# Side-chain edits to a minibinder against PhoU

The target is PhoU, an accessory protein of the phosphate-specific transport system, from Bacillota. The binding site is mostly helical, with a nonpolar patch bordered by charged side chains and loops.

Target sequence: MRKRFDDELRHLNDLVLEMASLNESAIKKAISLLDEKDKDIAEEVIQDEKRTDQYEKIIQDQCLKIFVEQQPAASDLRRVSSALKMITDLERIGDNARDIAEICMGLADDGDTTSLPLIKEMAEATVNLLNRSIDSFVNLDLDLAKKIDDEDDVIDNYFVMIRDQLIDIIKSDFNPAAAIDYIMIAKYLERISDHGVNIAYWVIFTIEGSRS

Starting binder, 68 residues: LDLSPKARARFIRVYDRFVDAFLEALEEAGGSGELEEEAARSYHKALRKILREHGLGHLVAESDADNN

Here is the predicted structure of the unmutated complex.
């Protein structure tokens, strides 16, 4: 039954990739709302988040199917169990993208015209980190997975720079409510990056049997 | 899974904790093939029991295939 197991595992991997693709699209759409209010795009982000919830359930069911029908050996069991654990991170990423979109729409509704290019730079770095984490999963690329933690330092530095910029701007008669919204957007991006790092740790576990 | 939302939530919570314990056991085995295979056999036995206890026994093809 090795061929059937490989087919079921390929199906599992395809489901994880589809969920991750929804997340990447949702993050990009959510951040685009900083440039232009668009209720249709905001609704798409909400639907993407609902779809990632559905993928979480579908993937849980596929993992159970593999465990029950194939009774995989320890190395393959590690692979399936790691996929089961990383979908929690992927679902959280979808939640965070929805939260970003809601904040961006609120800023637009309030007529905010602040230009904070560091947030878009942070978002781009965050999406890049997530993409690289998923690539490490797809390719079982140990070297790439181990580098992701260092890449998270870039996102953490963006958060500090944005916080410091907003503190200075608040002293200069900036709207405090908008400043809080921008800090929350940056915090959600930092959480997305943390989840991307966790995905990379699951890849390391899959290959080496230990996350350290 | 053919469970009510409440029953699914109960099962997933128990299953998630069980998977965590299994992953810890694999990590403690440290790449020893014999120890990892022993953990896998124990995992399959315990998973089948959890499935039966939560109304998912129909997913287990041979309910008493766990021989000595």
């Amino acid at each position: 039954m090795r061929k059937r197991f490989d087919d079921e595992l390929r199906h599992l991997n395809d489901l994880v990739l589809e969920m991750a693709s929804l997340n990447e699209s949702a993050i990009k759409k959510a951040i685009s709302l900083l440039d232009e209010k668009d209720k249709d795009i905001a609704e798409e982000v909400i639907q993407d988040e609902k779809r990632t919830d559905q993928y979480e359930k579908i993937i849980q069911d596929q993992c159970l199917k593999i465990f029950v029908e194939q009774q995989p050996a320890a190395s393959d069991l590690r692979r399936v169990s790691s996929a089961l654990k990383m979908i929690t991170d992927l679902e959280r990423i979808g939640d965070n993208a929805r939260d970003i979109a809601e904040i961006c729409m609120g800023l637009a509704d309030d007529g905010d015209t602040t230009s904070l290019p560091l947030i878009k730079e942070m978002a781009e770095a965050t999406v890049n980190l997530l993409n690289r984490s998923i690539d490490s999963f797809v390719n079982l690329d140990l070297d790439l997975a181990k580098k992701i933690d260092d890449e998270d330092d870039v996102i953490d530095n963006y958060f500090v720079m944005i916080r410091d910029q907003l503190i200075d701007i608040i002293k200069s008669d900036f709207n405090p409510a908008a400043a809080i919204d921008y800090i929350m957007i940056a915090k959600y991006l930092e959480r997305i990056s943390d989840h991307g790092v966790n995905i990379a740790y699951w890849v390391i576990f899959t290959i080496e049997g230990s996350r350290s | 899974l053919d469970l009510s939302p409440k029953a699914r939530a109960r099962f997933i919570r128990v299953y998630d904790r069980f998977v965590d314990a299994f992953l810890e056991a694999l990590e403690e085995a440290g790449g020893s093939g014999e120890l990892e295979e022993e953990a896998a056999r124990s995992y399959h036995k315990a998973l089948r029991k959890i499935l039966r206890e939560h109304g998912l026994g129909h997913l287990v093809a041979e309910s008493d295939a766990d021989n000595n």

Binder helices 1 and 2 cover the patch formed by target Leu64, Phe67, Leu77 and Leu84. Around it, the binder makes salt bridges to target Asp61, Arg78 and Lys85, and helix 1 reaches target Trp202 and Phe205.

All structures and effects on binding here are computed, and none has been tested experimentally. Each candidate is made from, and compared with, the reference: the best design so far.

## 1. Leu1→His, Glu27→Gln and Leu47→Val

Our model estimates that Leu1→His, Glu27→Gln and Leu47→Val together diminish binding. In the reference, binder Leu1 and Leu47 both touch target Leu64, and Glu27 hydrogen-bonds to the backbone of target Arg211. The candidate cannot be placed reliably on PhoU, so its contacts offer no explanation. The starting design remains the reference.

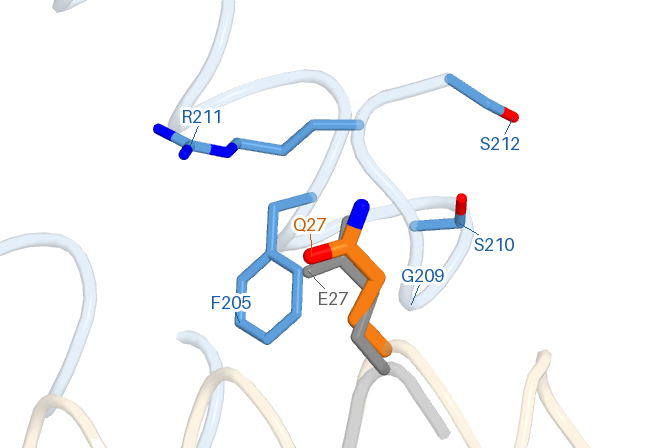
Glu27→Gln near target Phe205 and Arg211, with the old side chain gray, the new one orange and target residues blue. The close-ups each come from a single predicted structure, whose polar contacts are dashed; only those that persist from model to model count as bonds in the text.

## 2. Glu27→Arg

The predicted effect of Glu27→Arg on binding, judged against the reference, is neutral. The hydrogen bond to the backbone of target Arg211 gives way to contact with target Phe205. One interaction may compensate for the other, despite the reversed charge. The edit is not kept.

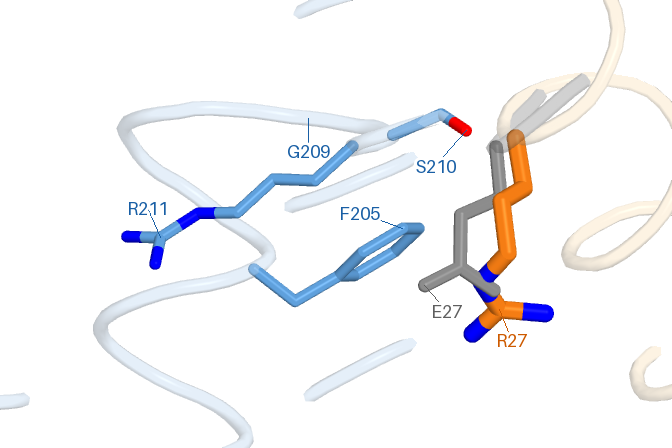
Glu27→Arg beside target Phe205, Gly209, Ser210 and Arg211.

## 3. Ile12→His

Taken on its own, Ile12→His appears binding-neutral in the model. Histidine rests against target Gln60 as isoleucine does, although binder Arg8 loses its hydrogen bond to that residue and its packing against target Lys57. The reference keeps isoleucine.

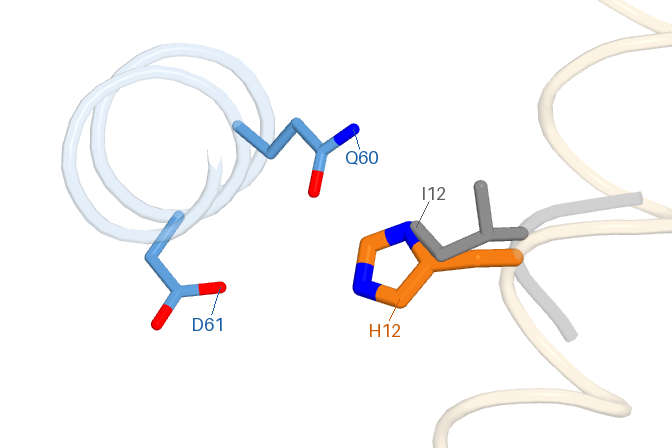
Ile12→His next to target Gln60 and Asp61.

## 4. Tyr43→Phe

Our model estimates that Tyr43→Phe boosts binding greatly. Either ring, projecting from helix 2, sits against target Phe67 and Leu77. Removing the hydroxyl probably avoids the cost of burying a polar group among nonpolar side chains. Elsewhere, binder Tyr15 gains hydrogen bonds to the target backbone at Gln60 and Leu64, and binder Val19 meets target Ser81. This candidate becomes the reference.

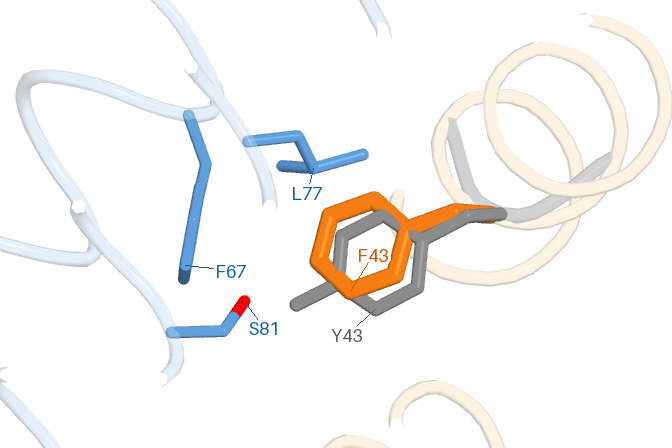
Tyr43→Phe among target Phe67, Leu77 and Ser81.

## 5. Asp20→Trp and Val60→Met

The predicted effect of Asp20→Trp with Val60→Met is a large reduction in binding. Tryptophan lies against target Lys85 and Trp202 but forfeits aspartate's salt bridge to that lysine. Methionine, on helix 3, retains contact with target Val68 and adds Gln71, while binder Tyr15 loses its hydrogen bond, and Leu51 its packing, to target Leu64. Either edit could be responsible, and neither is kept.

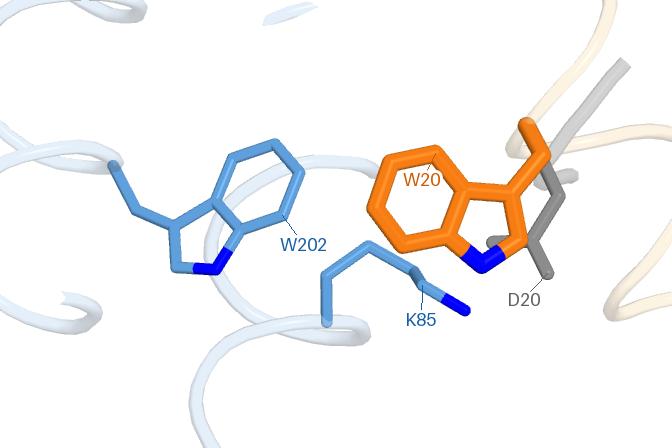
Asp20→Trp beside target Lys85 and Trp202.

## 6. Tyr15→Leu

On its own, Tyr15→Leu appears to favor binding in the model. This helix 1 position gives up its hydrogen bonds to the target backbone and touches only target Phe67. Binder Val19 trades target Leu84 for Phe67 and Lys85, and binder His44 settles against target Pro72. The smaller side chain may let its neighbors fit better. The edit is carried forward.

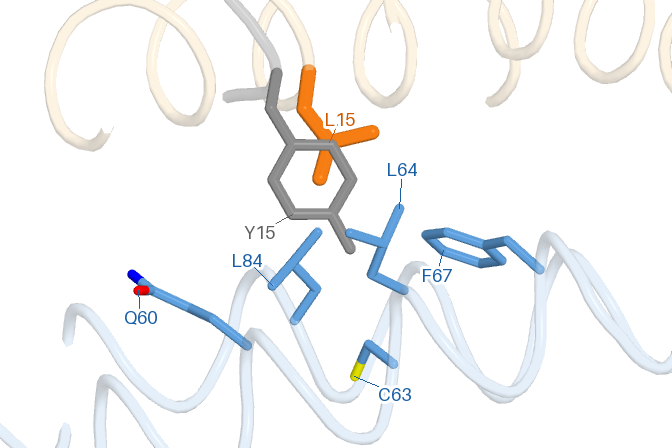
Tyr15→Leu with target Gln60, Leu64, Phe67 and Leu84.

## 7. Ile12→Arg and Glu27→Asp

Our model estimates that Ile12→Arg with Glu27→Asp weakens binding. The new arginine hydrogen-bonds to target Gln60, while binder Arg8 loses its hold on target Gln60 and Lys57. The shorter aspartate only grazes target Phe205 and Arg211, where the reference's glutamate makes a packing contact and a salt bridge. Competition between the binder's arginines and the lost reach may both contribute. The reference stands.

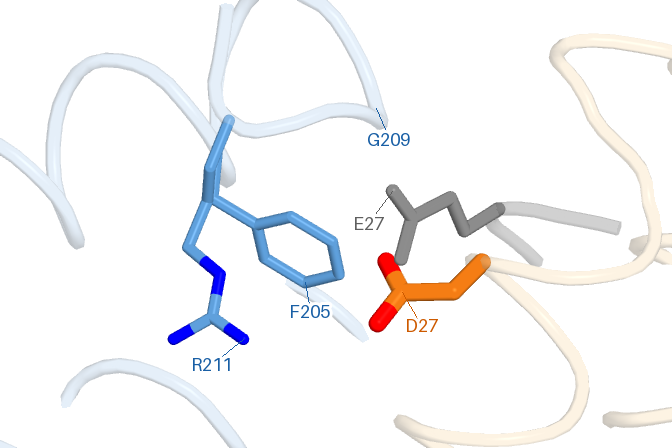
Glu27→Asp near target Phe205, Gly209 and Arg211.

## 8. Phe43→Tyr

Judged against the reference, the computed effect of Phe43→Tyr is a large drop in binding. The ring stays on target Leu77 but leaves Phe67, and binder Val19 and Leu23 both lose contact with target Ser81. This mirrors candidate 4 and supports the inference that a hydroxyl fits poorly here. Phenylalanine stays.

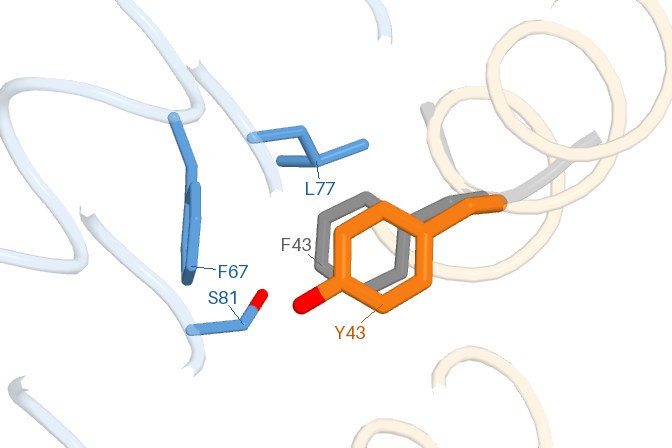
Phe43→Tyr among target Phe67, Leu77 and Ser81.

## 9. Asp20→His and Glu37→Arg

Taken together, Asp20→His and Glu37→Arg appear to disfavor binding strongly in the model. Histidine finds no lasting partner to replace the salt bridge with target Lys85. On helix 2, arginine only brushes target Ala74, losing glutamate's hydrogen bond to its backbone. Removing acids near a face that bears lysine and arginine may also be costly. Both edits are dropped.

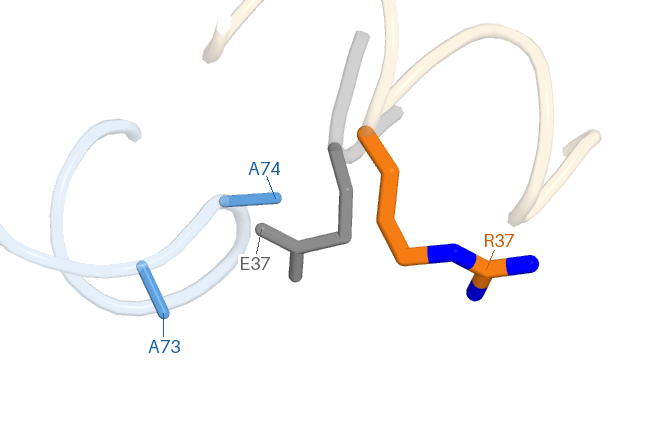
Glu37→Arg next to target Ala73 and Ala74.

## 10. Leu26→Val and Asp66→Leu

Our model estimates that Leu26→Val with Asp66→Leu boosts binding. On helix 1, valine keeps leucine's contact with target Arg78 and also meets target Phe205 and Gly209, suggesting that a compact side chain fits well. On helix 3, the aspartate has no stable target partner, and its replacement only skims target Arg4 and Glu69. Their contributions cannot be separated, and both edits enter the reference.

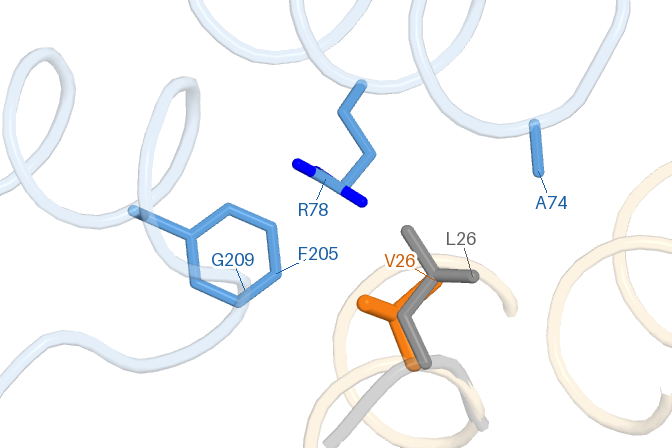
Leu26→Val with target Ala74, Arg78, Phe205 and Gly209.

## 11. Phe11→Val, Glu37→Asp and Phe43→Met

The predicted effect of Phe11→Val, Glu37→Asp and Phe43→Met is a large reduction in binding. Valine still touches target Leu64, aspartate still bonds to the backbone of target Ala74, and methionine still meets target Phe67 and Leu77. However, binder Asp16 loses its salt bridge to target Lys85, and binder His44 loses its hydrogen bond to target Pro72 and its contact with Leu77. Replacing the aromatic rings may loosen the surrounding fit. None of these edits is kept.

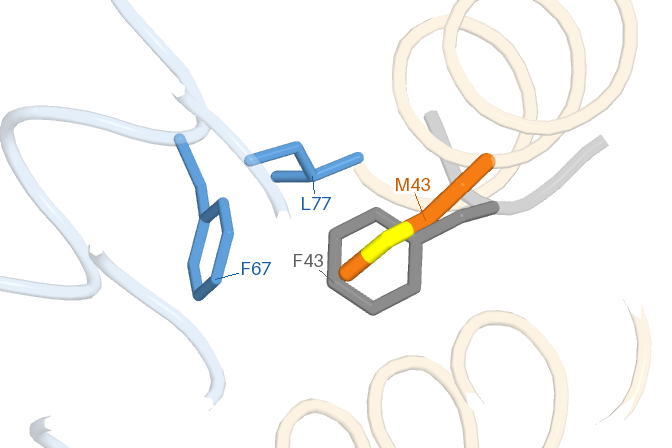
Phe43→Met against target Phe67 and Leu77.

## 12. Arg8→Ala, Glu36→Phe and Leu51→Arg

As a group, Arg8→Ala, Glu36→Phe and Leu51→Arg appear to disfavor binding strongly in the model. Alanine gives up the salt bridge to target Asp61 and nearby hydrogen bonds, and phenylalanine exchanges the salt bridge to target Arg78 for contact with Ala74. Position 51 leaves target Leu64 to hydrogen-bond with the target backbone at Phe67 and Val68. The new bonds apparently cannot offset these losses, and the reference is unchanged.

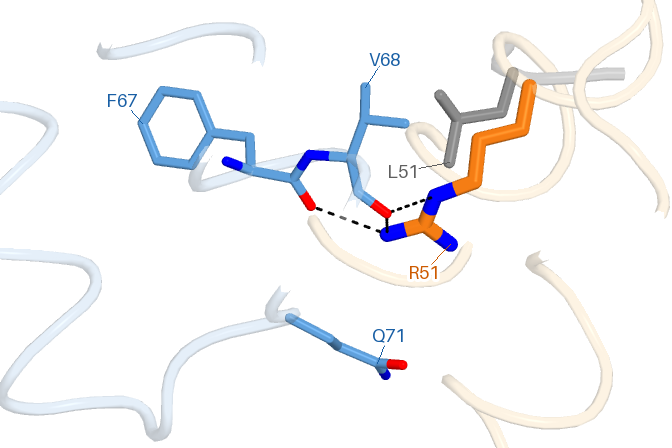
Leu51→Arg near target Phe67, Val68 and Gln71, with the old binder overlaid on the new pose.

## 13. Leu15→Tyr

Our model estimates that Leu15→Tyr leaves binding about the same. Tyrosine regains its hydrogen bonds to the target backbone at Gln60 and Leu64, but binder Asp16 loses its salt bridge and Val19 leaves target Phe67. Leucine's advantage in candidate 6 therefore seems uncertain or dependent on the rest of the design. The reference keeps leucine.

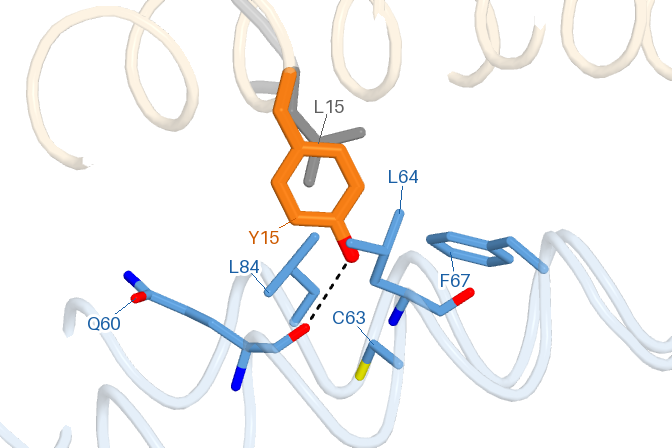
Leu15→Tyr with target Gln60, Leu64, Phe67 and Leu84.

## 14. Asp20→Asn

The expected effect of Asp20→Asn on binding is neutral. A hydrogen bond to target Lys85 replaces the salt bridge, so a polar contact may suffice without the charge. Lost charge at this position alone is thus unlikely to explain candidates 5 and 9. Aspartate stays.

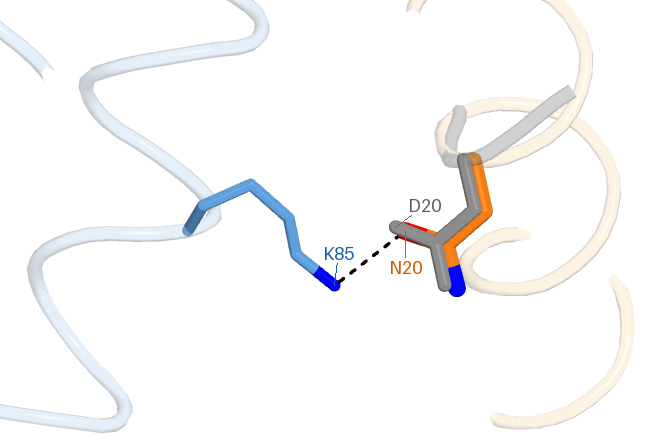
Asp20→Asn beside target Lys85.

## 15. Asp16→Tyr, Leu23→Ile and Ser63→Ala

Taken together, Asp16→Tyr, Leu23→Ile and Ser63→Ala appear to favor binding in the model. Tyrosine trades a salt bridge for packing against target Leu84 and Lys85, plus a hydrogen bond to that leucine's backbone. Isoleucine keeps the contacts with target Ser81, Lys85, Trp202 and Phe205. On helix 3, alanine loses serine's hydrogen bond but touches target Val68 and Glu69. Binder Glu27 also gains a salt bridge and a hydrogen bond to target Arg211. Broader packing may explain the gain, though no edit can be singled out. All are carried forward.

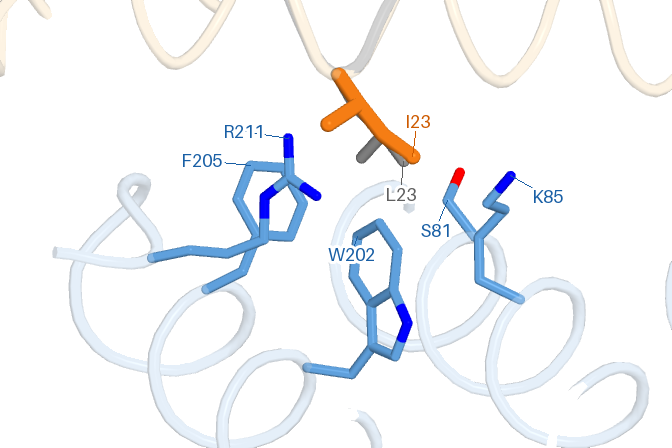
Leu23→Ile among target Ser81, Lys85, Trp202 and Phe205.

## The resulting design

Candidate 15 ranks best overall, with a confidently modeled interface and predicted binding far better than the start's. It carries Tyr15→Leu, Asp16→Tyr, Leu23→Ile, Leu26→Val, Tyr43→Phe, Ser63→Ala and Asp66→Leu.

Final sequence: LDLSPKARARFIRVLYRFVDAFIEAVEEAGGSGELEEEAARSFHKALRKILREHGLGHLVAEADALNN

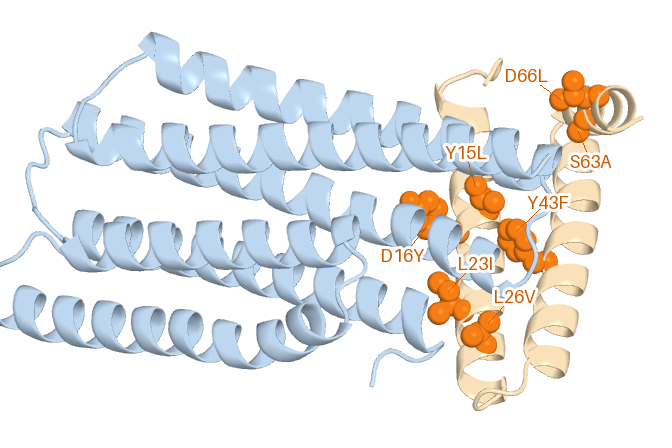
The final complex, with PhoU pale blue, the binder pale orange and side chains that differ from the start as orange spheres.

## What PhoU wants from a binder

The predictions favor a nonpolar center over target Leu64, Phe67, Leu77 and Leu84. The clearest preference is phenylalanine at binder position 43, which shares this patch with binder Phe11, Leu15, Val19, Phe22, Leu47 and Leu51. Position 15 can also accept tyrosine. Along helix 1, aromatic Tyr16 and branched Ile23 and Val26 are favored, though only as parts of combined edits.

Around that center, the favored designs keep polar anchors: binder Arg8 to target Asp61, Glu36 to target Arg78, and Glu37 and His44 to the target backbone at Ala74 and Pro72. Binder position 20 accepts aspartate or asparagine opposite target Lys85, position 12 isoleucine or histidine, and position 27 glutamate or arginine.

Above all, the predictions argue against tyrosine at binder position 43. They also disfavor combinations that shrink binder Phe11, Phe43 or Leu47 or strip away the polar anchors, although the cost of each individual edit in those combinations is unresolved.